# Side-chain swaps in a minibinder for a YolD-like family protein

The target is a YolD-like family protein: MKTTTLAGTPTLIQKEDIPNLRFPKEPLQRSKDEQSILRKTLRDSMVLGNIHHRKIRIVFQDEEGIKEVRTTIWAADDRFIVLKKGVSIPVDRVVEITF

The starting minibinder: SEAREREDDRLIREFLRRSRRAIGELKAKDARREVRRLIKEYRSLLSEGVLAAFRKIVAPVRSFLRRKRREELAQ

This is the structural model for those sequences.
């Protein structure tokens, strides 16, 4: 009955590793405020198209735990974030996005 | 090569910036026309290796055009 609890510190991965990940279909639990902030941030990122060559930190949770990538968001809709090189992350599994 | 990757990335960013501007500044019919022109232009400029990724970003751009038209007709 032991926990493996270095969880909570995101594991940094490369975006090229994302296609190998498995994502549960269950949405992450988020407060209404957190959901609103995420949706606004995604719209701003998608609308802006990342004009300034800035890498964006995206923290998300797959079946193994919390991971992060630092890369460019090319586009996003309600379901998926499309990253540089066309790799995708389900929005429902996103923990946070920071600039 | 790294130079080609940087150029493709620059072109993708430029496409998104110009598409966003068209969607934000033009009426829906004119925005749709401009975005169609931009899709053709950038498709011809991008390396073959990134065309699949380009197609993935065109879909949300077209979705925003449909939303803009719907909102414009409702006014």

All structures and binding changes here are computed predictions, not lab measurements.

## D9->Y/F64->N

Q: Does D9->Y/F64->N impair binding to the target?

A: No, predicted binding improves, and this mutant becomes the baseline. On binder helix 1, D9 only grazes the target's W74 and K84, whereas the larger Y9 rests against both and K85. On helix 3, position 64 trades contact with target M46 for a hydrogen bond to the target's A76 backbone. Either swap could account for the gain.

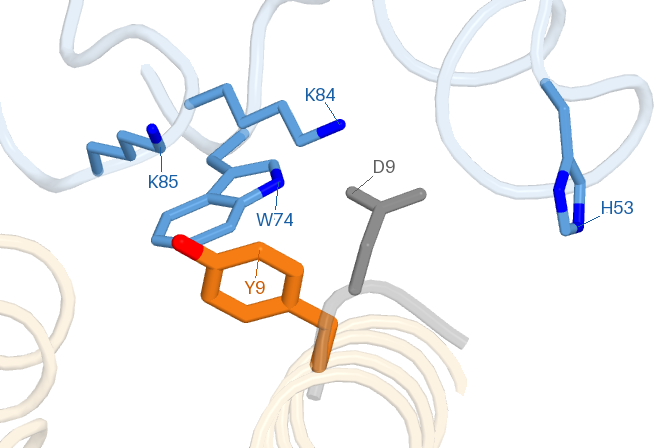
D9->Y near target H53, W74, K84 and K85, with the old side chain gray, the new one orange and target residues blue. Dashes in these pictures mark polar contacts in a single prediction; some don't hold up in repeat predictions, and the text doesn't count them.

## Y9->F/R13->S

Q: Y9->F/R13->S: keep or toss?

A: Toss; modelled binding worsens. The binder sits differently, with F9 against target M46, V47, N50 and I51. R13 had touched target H53 and hydrogen-bonded to the G49 backbone, while S13 bonds to the A76 backbone. Losing the tyrosine hydroxyl, the arginine's reach, or both may cause the shift.

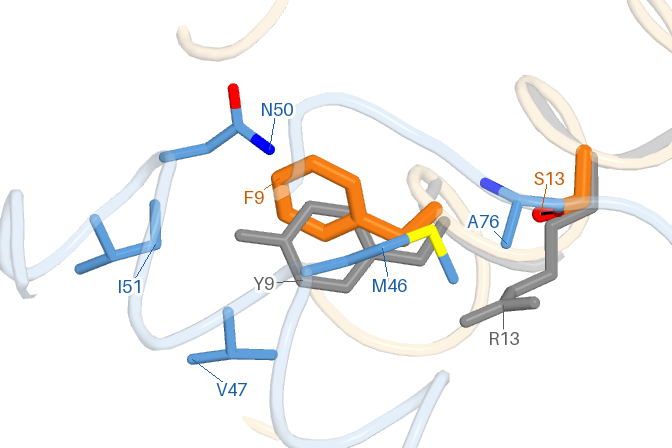
Y9->F/R13->S with target M46, V47, N50, I51 and A76, the old binder overlaid on the new pose.

## L16->I/R67->S

Q: Would L16->I/R67->S be preferred over the baseline?

A: No, the baseline is predicted to bind far better. There, L16 on helix 1 leans on target W74, and R67 on helix 3 forms a salt bridge with target D78. Serine cannot supply that charge, but the mutant has no reliable placement, so the cause is uncertain.

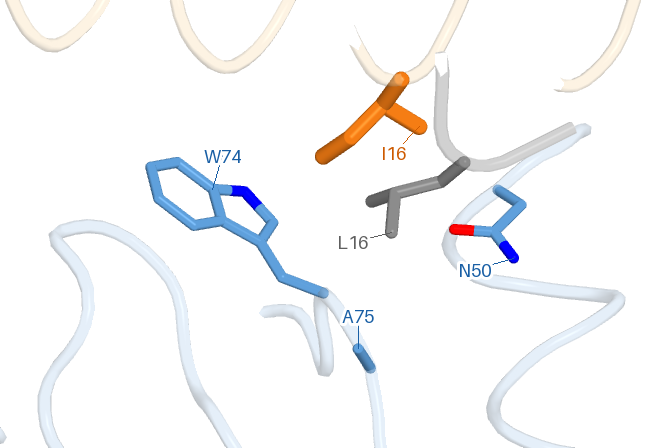
L16->I beside target N50, W74 and A75.

## S63->A/R67->A

Q: Does S63->A/R67->A undermine what the baseline does well?

A: Yes, predicted binding falls sharply. The baseline's S63 hydrogen-bonds to target D77 while R67 pairs with D78. Alanines offer this acidic loop neither a hydroxyl nor a charge, which may be why no convincing complex emerges.

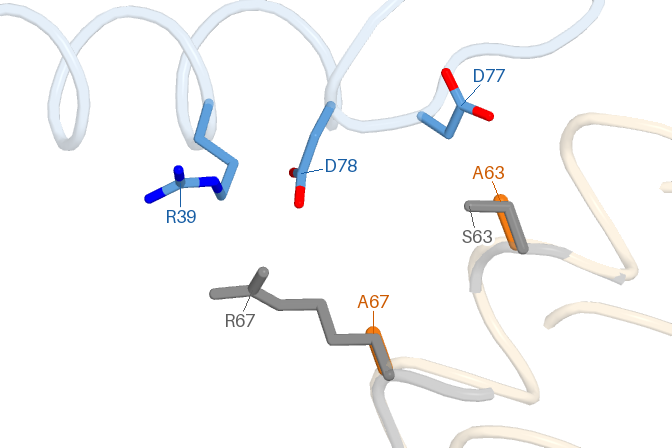
S63->A/R67->A overlaid on the earlier pose, with target R39, D77 and D78.

## R17->D/I57->V

Q: Can R17->D/I57->V be regarded as beneficial?

A: Yes, computed binding improves, and both swaps join the baseline. On helix 1, R17 has no lasting partner, while D17 brushes target I51. On helix 3, valine meets the same target W74, A75 and V82 as the larger isoleucine. These small contact differences don't explain the gain.

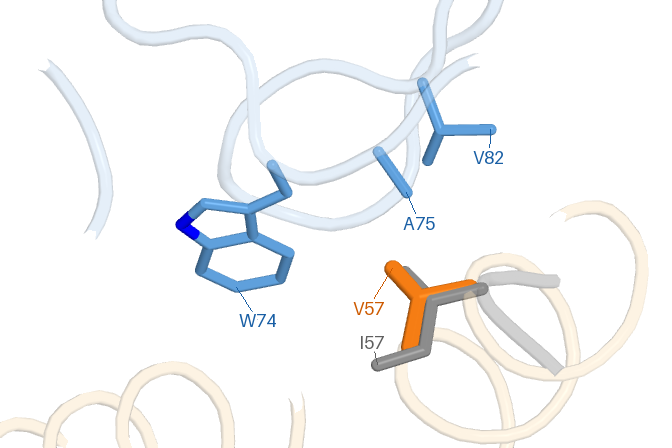
I57->V beside target W74, A75 and V82.

## R13->Q

Q: Is the R13->Q mutant going to bind worse?

A: Yes, it is expected to. The binder's R13 lies against target N50 and H53 and hydrogen-bonds to H53, whereas Q13 only skims H53 and W74. Glutamine is polar too, but probably lacks the reach to cover this patch.

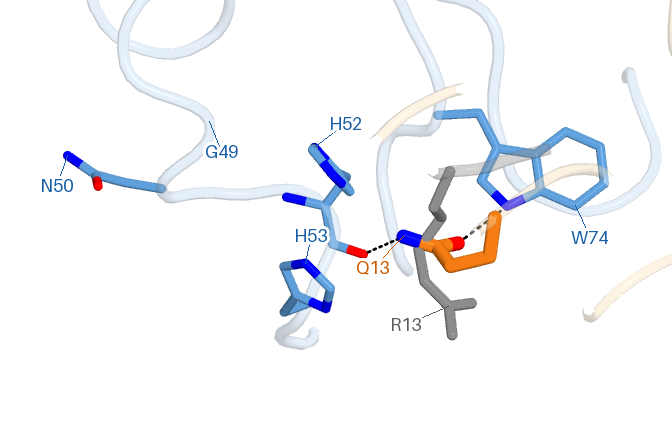
R13->Q with target G49, N50, H52, H53 and W74.

## R67->Q

Q: Does R67->Q impair binding?

A: Yes, predicted binding is impaired. The salt bridge to target D78 disappears, and neutral Q67 finds no steady replacement. Because the swap comes alone, it suggests that a positive charge matters here.

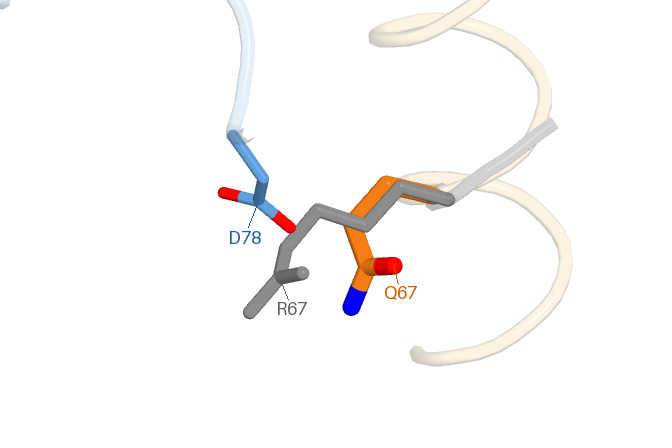
R67->Q beside target D78.

## V57->W/N64->R

Q: V57->W/N64->R: keep or toss?

A: Toss; computed binding is much worse. In the baseline, V57 nestles against target W74, A75 and V82, while N64 bonds to the A76 backbone and touches D77. Both replacements are considerably larger, so crowding is plausible, though the mutant's placement is too uncertain to confirm it.

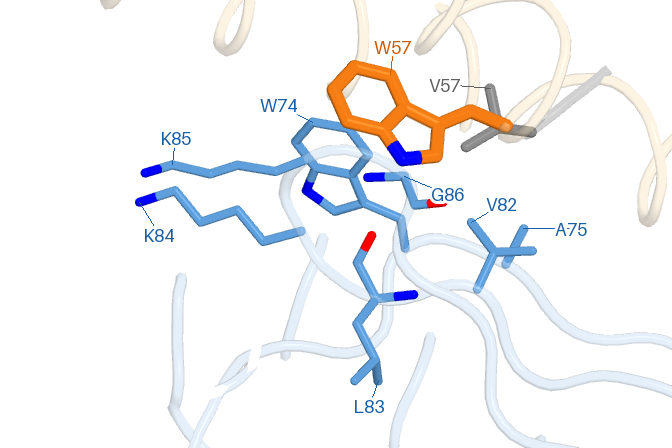
V57->W overlaid on the earlier pose, with target W74, A75 and V82 through G86.

## R13->Q/K56->V

Q: Would R13->Q/K56->V be preferred over the baseline?

A: No, the prediction strongly favors the baseline. Its R13 engages target N50 and H53, and K56 on helix 3 lies against G86 in a target loop. The mutant has no dependable bound arrangement. R13->Q already hurts alone, and shortening K56 probably adds to the damage.

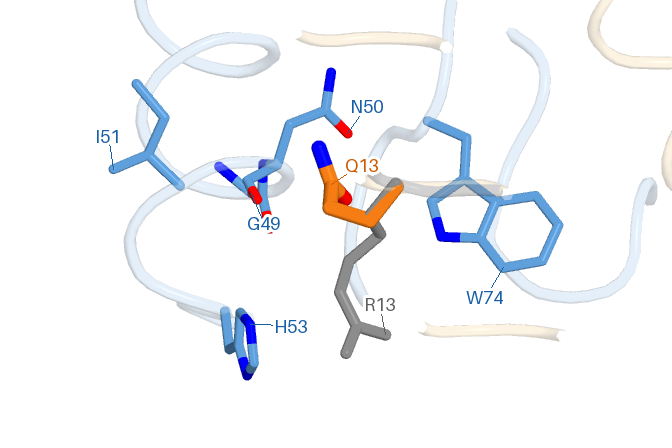
R13->Q overlaid on the earlier pose, with target G49, N50, I51, H53 and W74.

## L16->S

Q: Does L16->S undermine the baseline's strengths?

A: No, it builds on them with a large predicted gain and becomes the new baseline. Leucine simply rests against target N50 and W74, whereas serine hydrogen-bonds to N50 and the W74 backbone. A small hydroxyl seems to satisfy polar groups that a hydrocarbon side chain can only cover.

Other binder contacts shift too. R13 trades target H53 for W74, D17 settles against target I51, and V57 loses target V82.

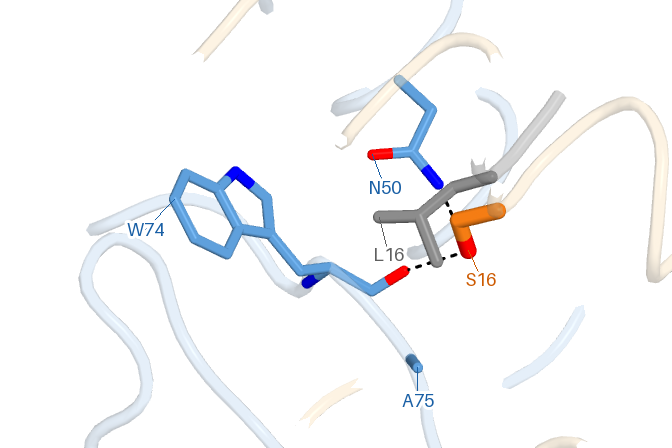
L16->S beside target N50, W74 and A75.

## Y9->D/R20->F

Q: Can Y9->D/R20->F be counted as beneficial?

A: No, it is predicted to be highly detrimental. Y9's contacts with target W74, K84 and K85 give way to a hydrogen bond from D9 to W74. Position 20 on helix 1 moves from target V47 to M46 and A75. Meanwhile, R13 loses target W74 and N64 loses target D77, so the disturbance reaches both contacting helices.

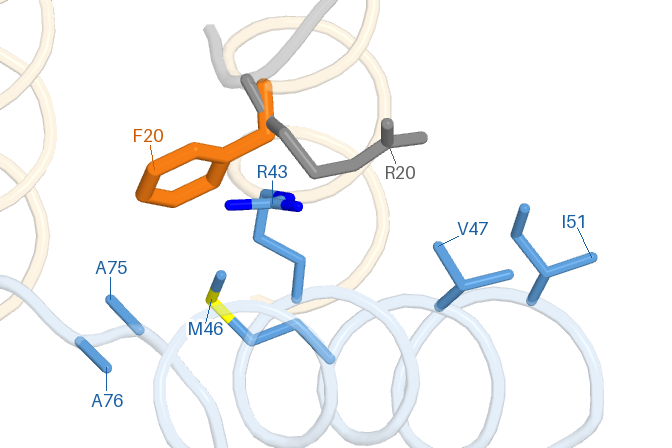
R20->F with target R43, M46, V47, I51, A75 and A76.

## S16->L/N64->F

Q: Is the S16->L/N64->F mutant going to bind worse?

A: Yes, far worse in the prediction. Restoring these starting residues removes hydrogen bonds to target N50 and the W74 and A76 backbones. L16 now leans on target W74, and F64 on R43 and M46. The binder's Y9 and R13 also lose contacts, and gains at R20, K56 and V57 apparently cannot compensate.

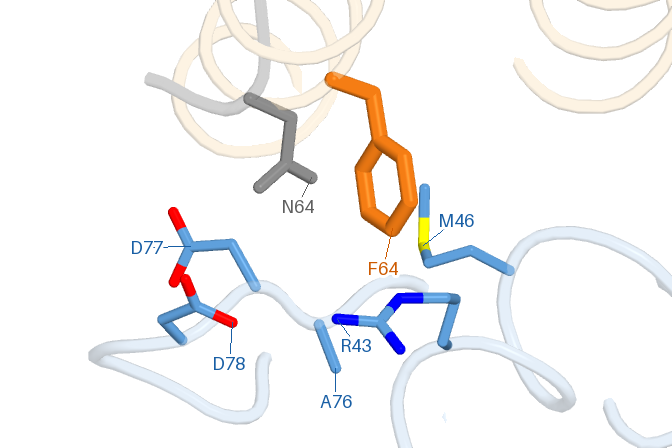
N64->F with target R43, M46, A76, D77 and D78.

## Y9->D

Q: Does Y9->D alone impair binding?

A: No, predicted binding is about the same, and the baseline keeps Y9. Aspartate's hydrogen bond to target W74 may offset the ring's lost contacts with W74, K84 and K85. The binder's R13 also leaves W74 and gains a bond to the target's N50 backbone. This implicates R20->F, at least alongside D9, in the earlier Y9->D/R20->F loss.

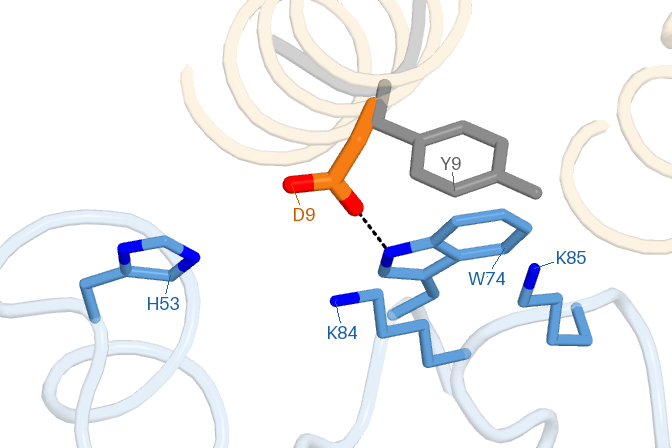
Y9->D near target H53, W74, K84 and K85.

## Y9->W/R13->F

Q: Y9->W/R13->F: keep or toss?

A: Toss; modelled binding drops steeply. The baseline's Y9 and R13 both touch target W74, with R13 also reaching N50. A larger ring at 9 and a nonpolar one at 13 may fit this partly polar surface poorly, but there is no trustworthy bound structure to check.

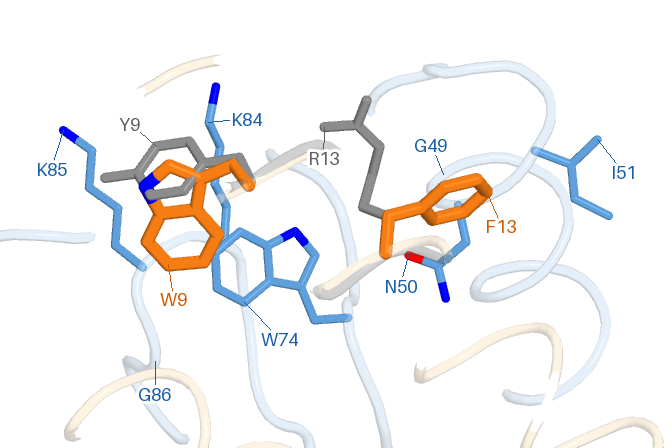
Y9->W/R13->F overlaid on the earlier pose, with target G49 through I51, W74 and K84 through G86.

## R21->L/K56->L

Q: Would R21->L/K56->L be preferred over the baseline?

A: No, the baseline is expected to bind much better. Its R21, on helix 1, hardly reaches target I51, while K56 rests on target G86. The mutant loses both positive charges and cannot be placed reliably. Suspicion again falls on replacing K56, though no mutant isolates it.

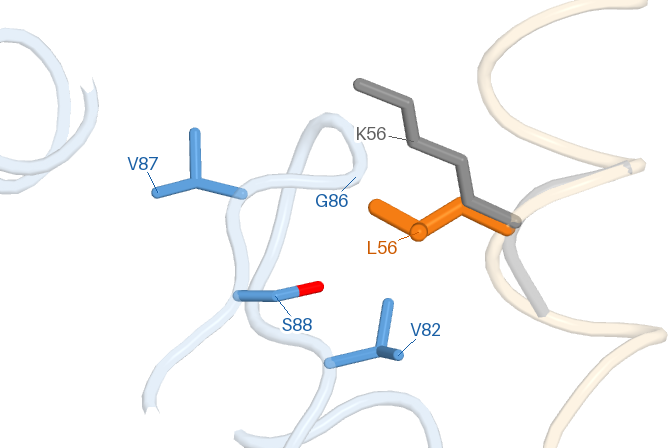
K56->L overlaid on the earlier pose, with target V82, G86, V87 and S88.

## Y9->E/V57->I

Q: Does Y9->E/V57->I undermine what the baseline does well?

A: Yes, predicted binding suffers badly. E9 keeps contact with target W74, gives up K85 and forms a salt bridge with K84, while I57 touches target A75 as well as W74. The binder's E5 gains a salt bridge to target K85, and R13 loses W74. These reasonable-looking contacts don't explain so large a drop.

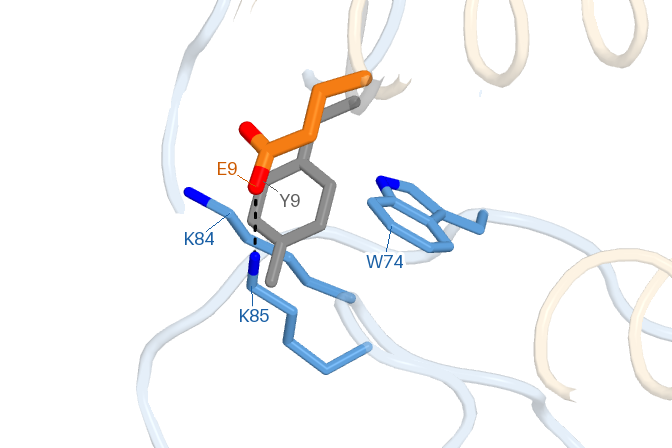
Y9->E beside target W74, K84 and K85.

## D9->Y/L16->S/R17->D/I57->V/F64->N

The best design in the series carries these five swaps. It has a confidently modelled interface and is predicted to bind far better than the start.

Its sequence: SEAREREDYRLIREFSDRSRRAIGELKAKDARREVRRLIKEYRSLLSEGVLAAFRKVVAPVRSNLRRKRREELAQ

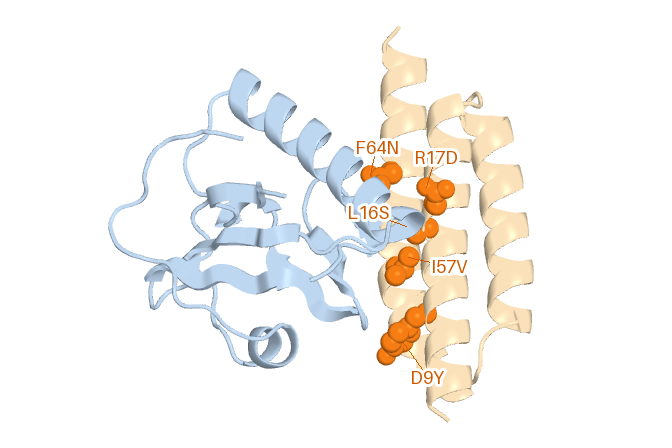
The whole final complex, with the target pale blue, the binder pale orange and side chains that differ from the start as orange spheres.

## What this target wants from a binder

The predictions favor a binder that surrounds target W74, here with Y9, I12 and R13 from helix 1 and V57 from helix 3. The clearest preference is for a small hydrogen-bonding serine at binder position 16, reaching target N50 and the W74 backbone. Position 13 does best with a long arginine, while position 9 accepts tyrosine or aspartate. Further along, the binder's D17 and R20 meet I51 and V47 on a target helix.

On helix 3, the favored design sets compact P60 against target A75, A76, D77 and V82, and K56 against G86. Polar partners follow: S63 for target D77, N64 for the A76 backbone and positively charged R67 for D78. Of these, only R67 is tested alone.

The predictions argue against shortening R13, neutralizing R67 or putting phenylalanine at 20. Paired swaps also caution, less conclusively, against tryptophan at 9 or 57, bulky residues at 64 and hydrophobic replacements for K56. Extra hydrophobic contact or a new salt bridge does not by itself ensure better predicted binding.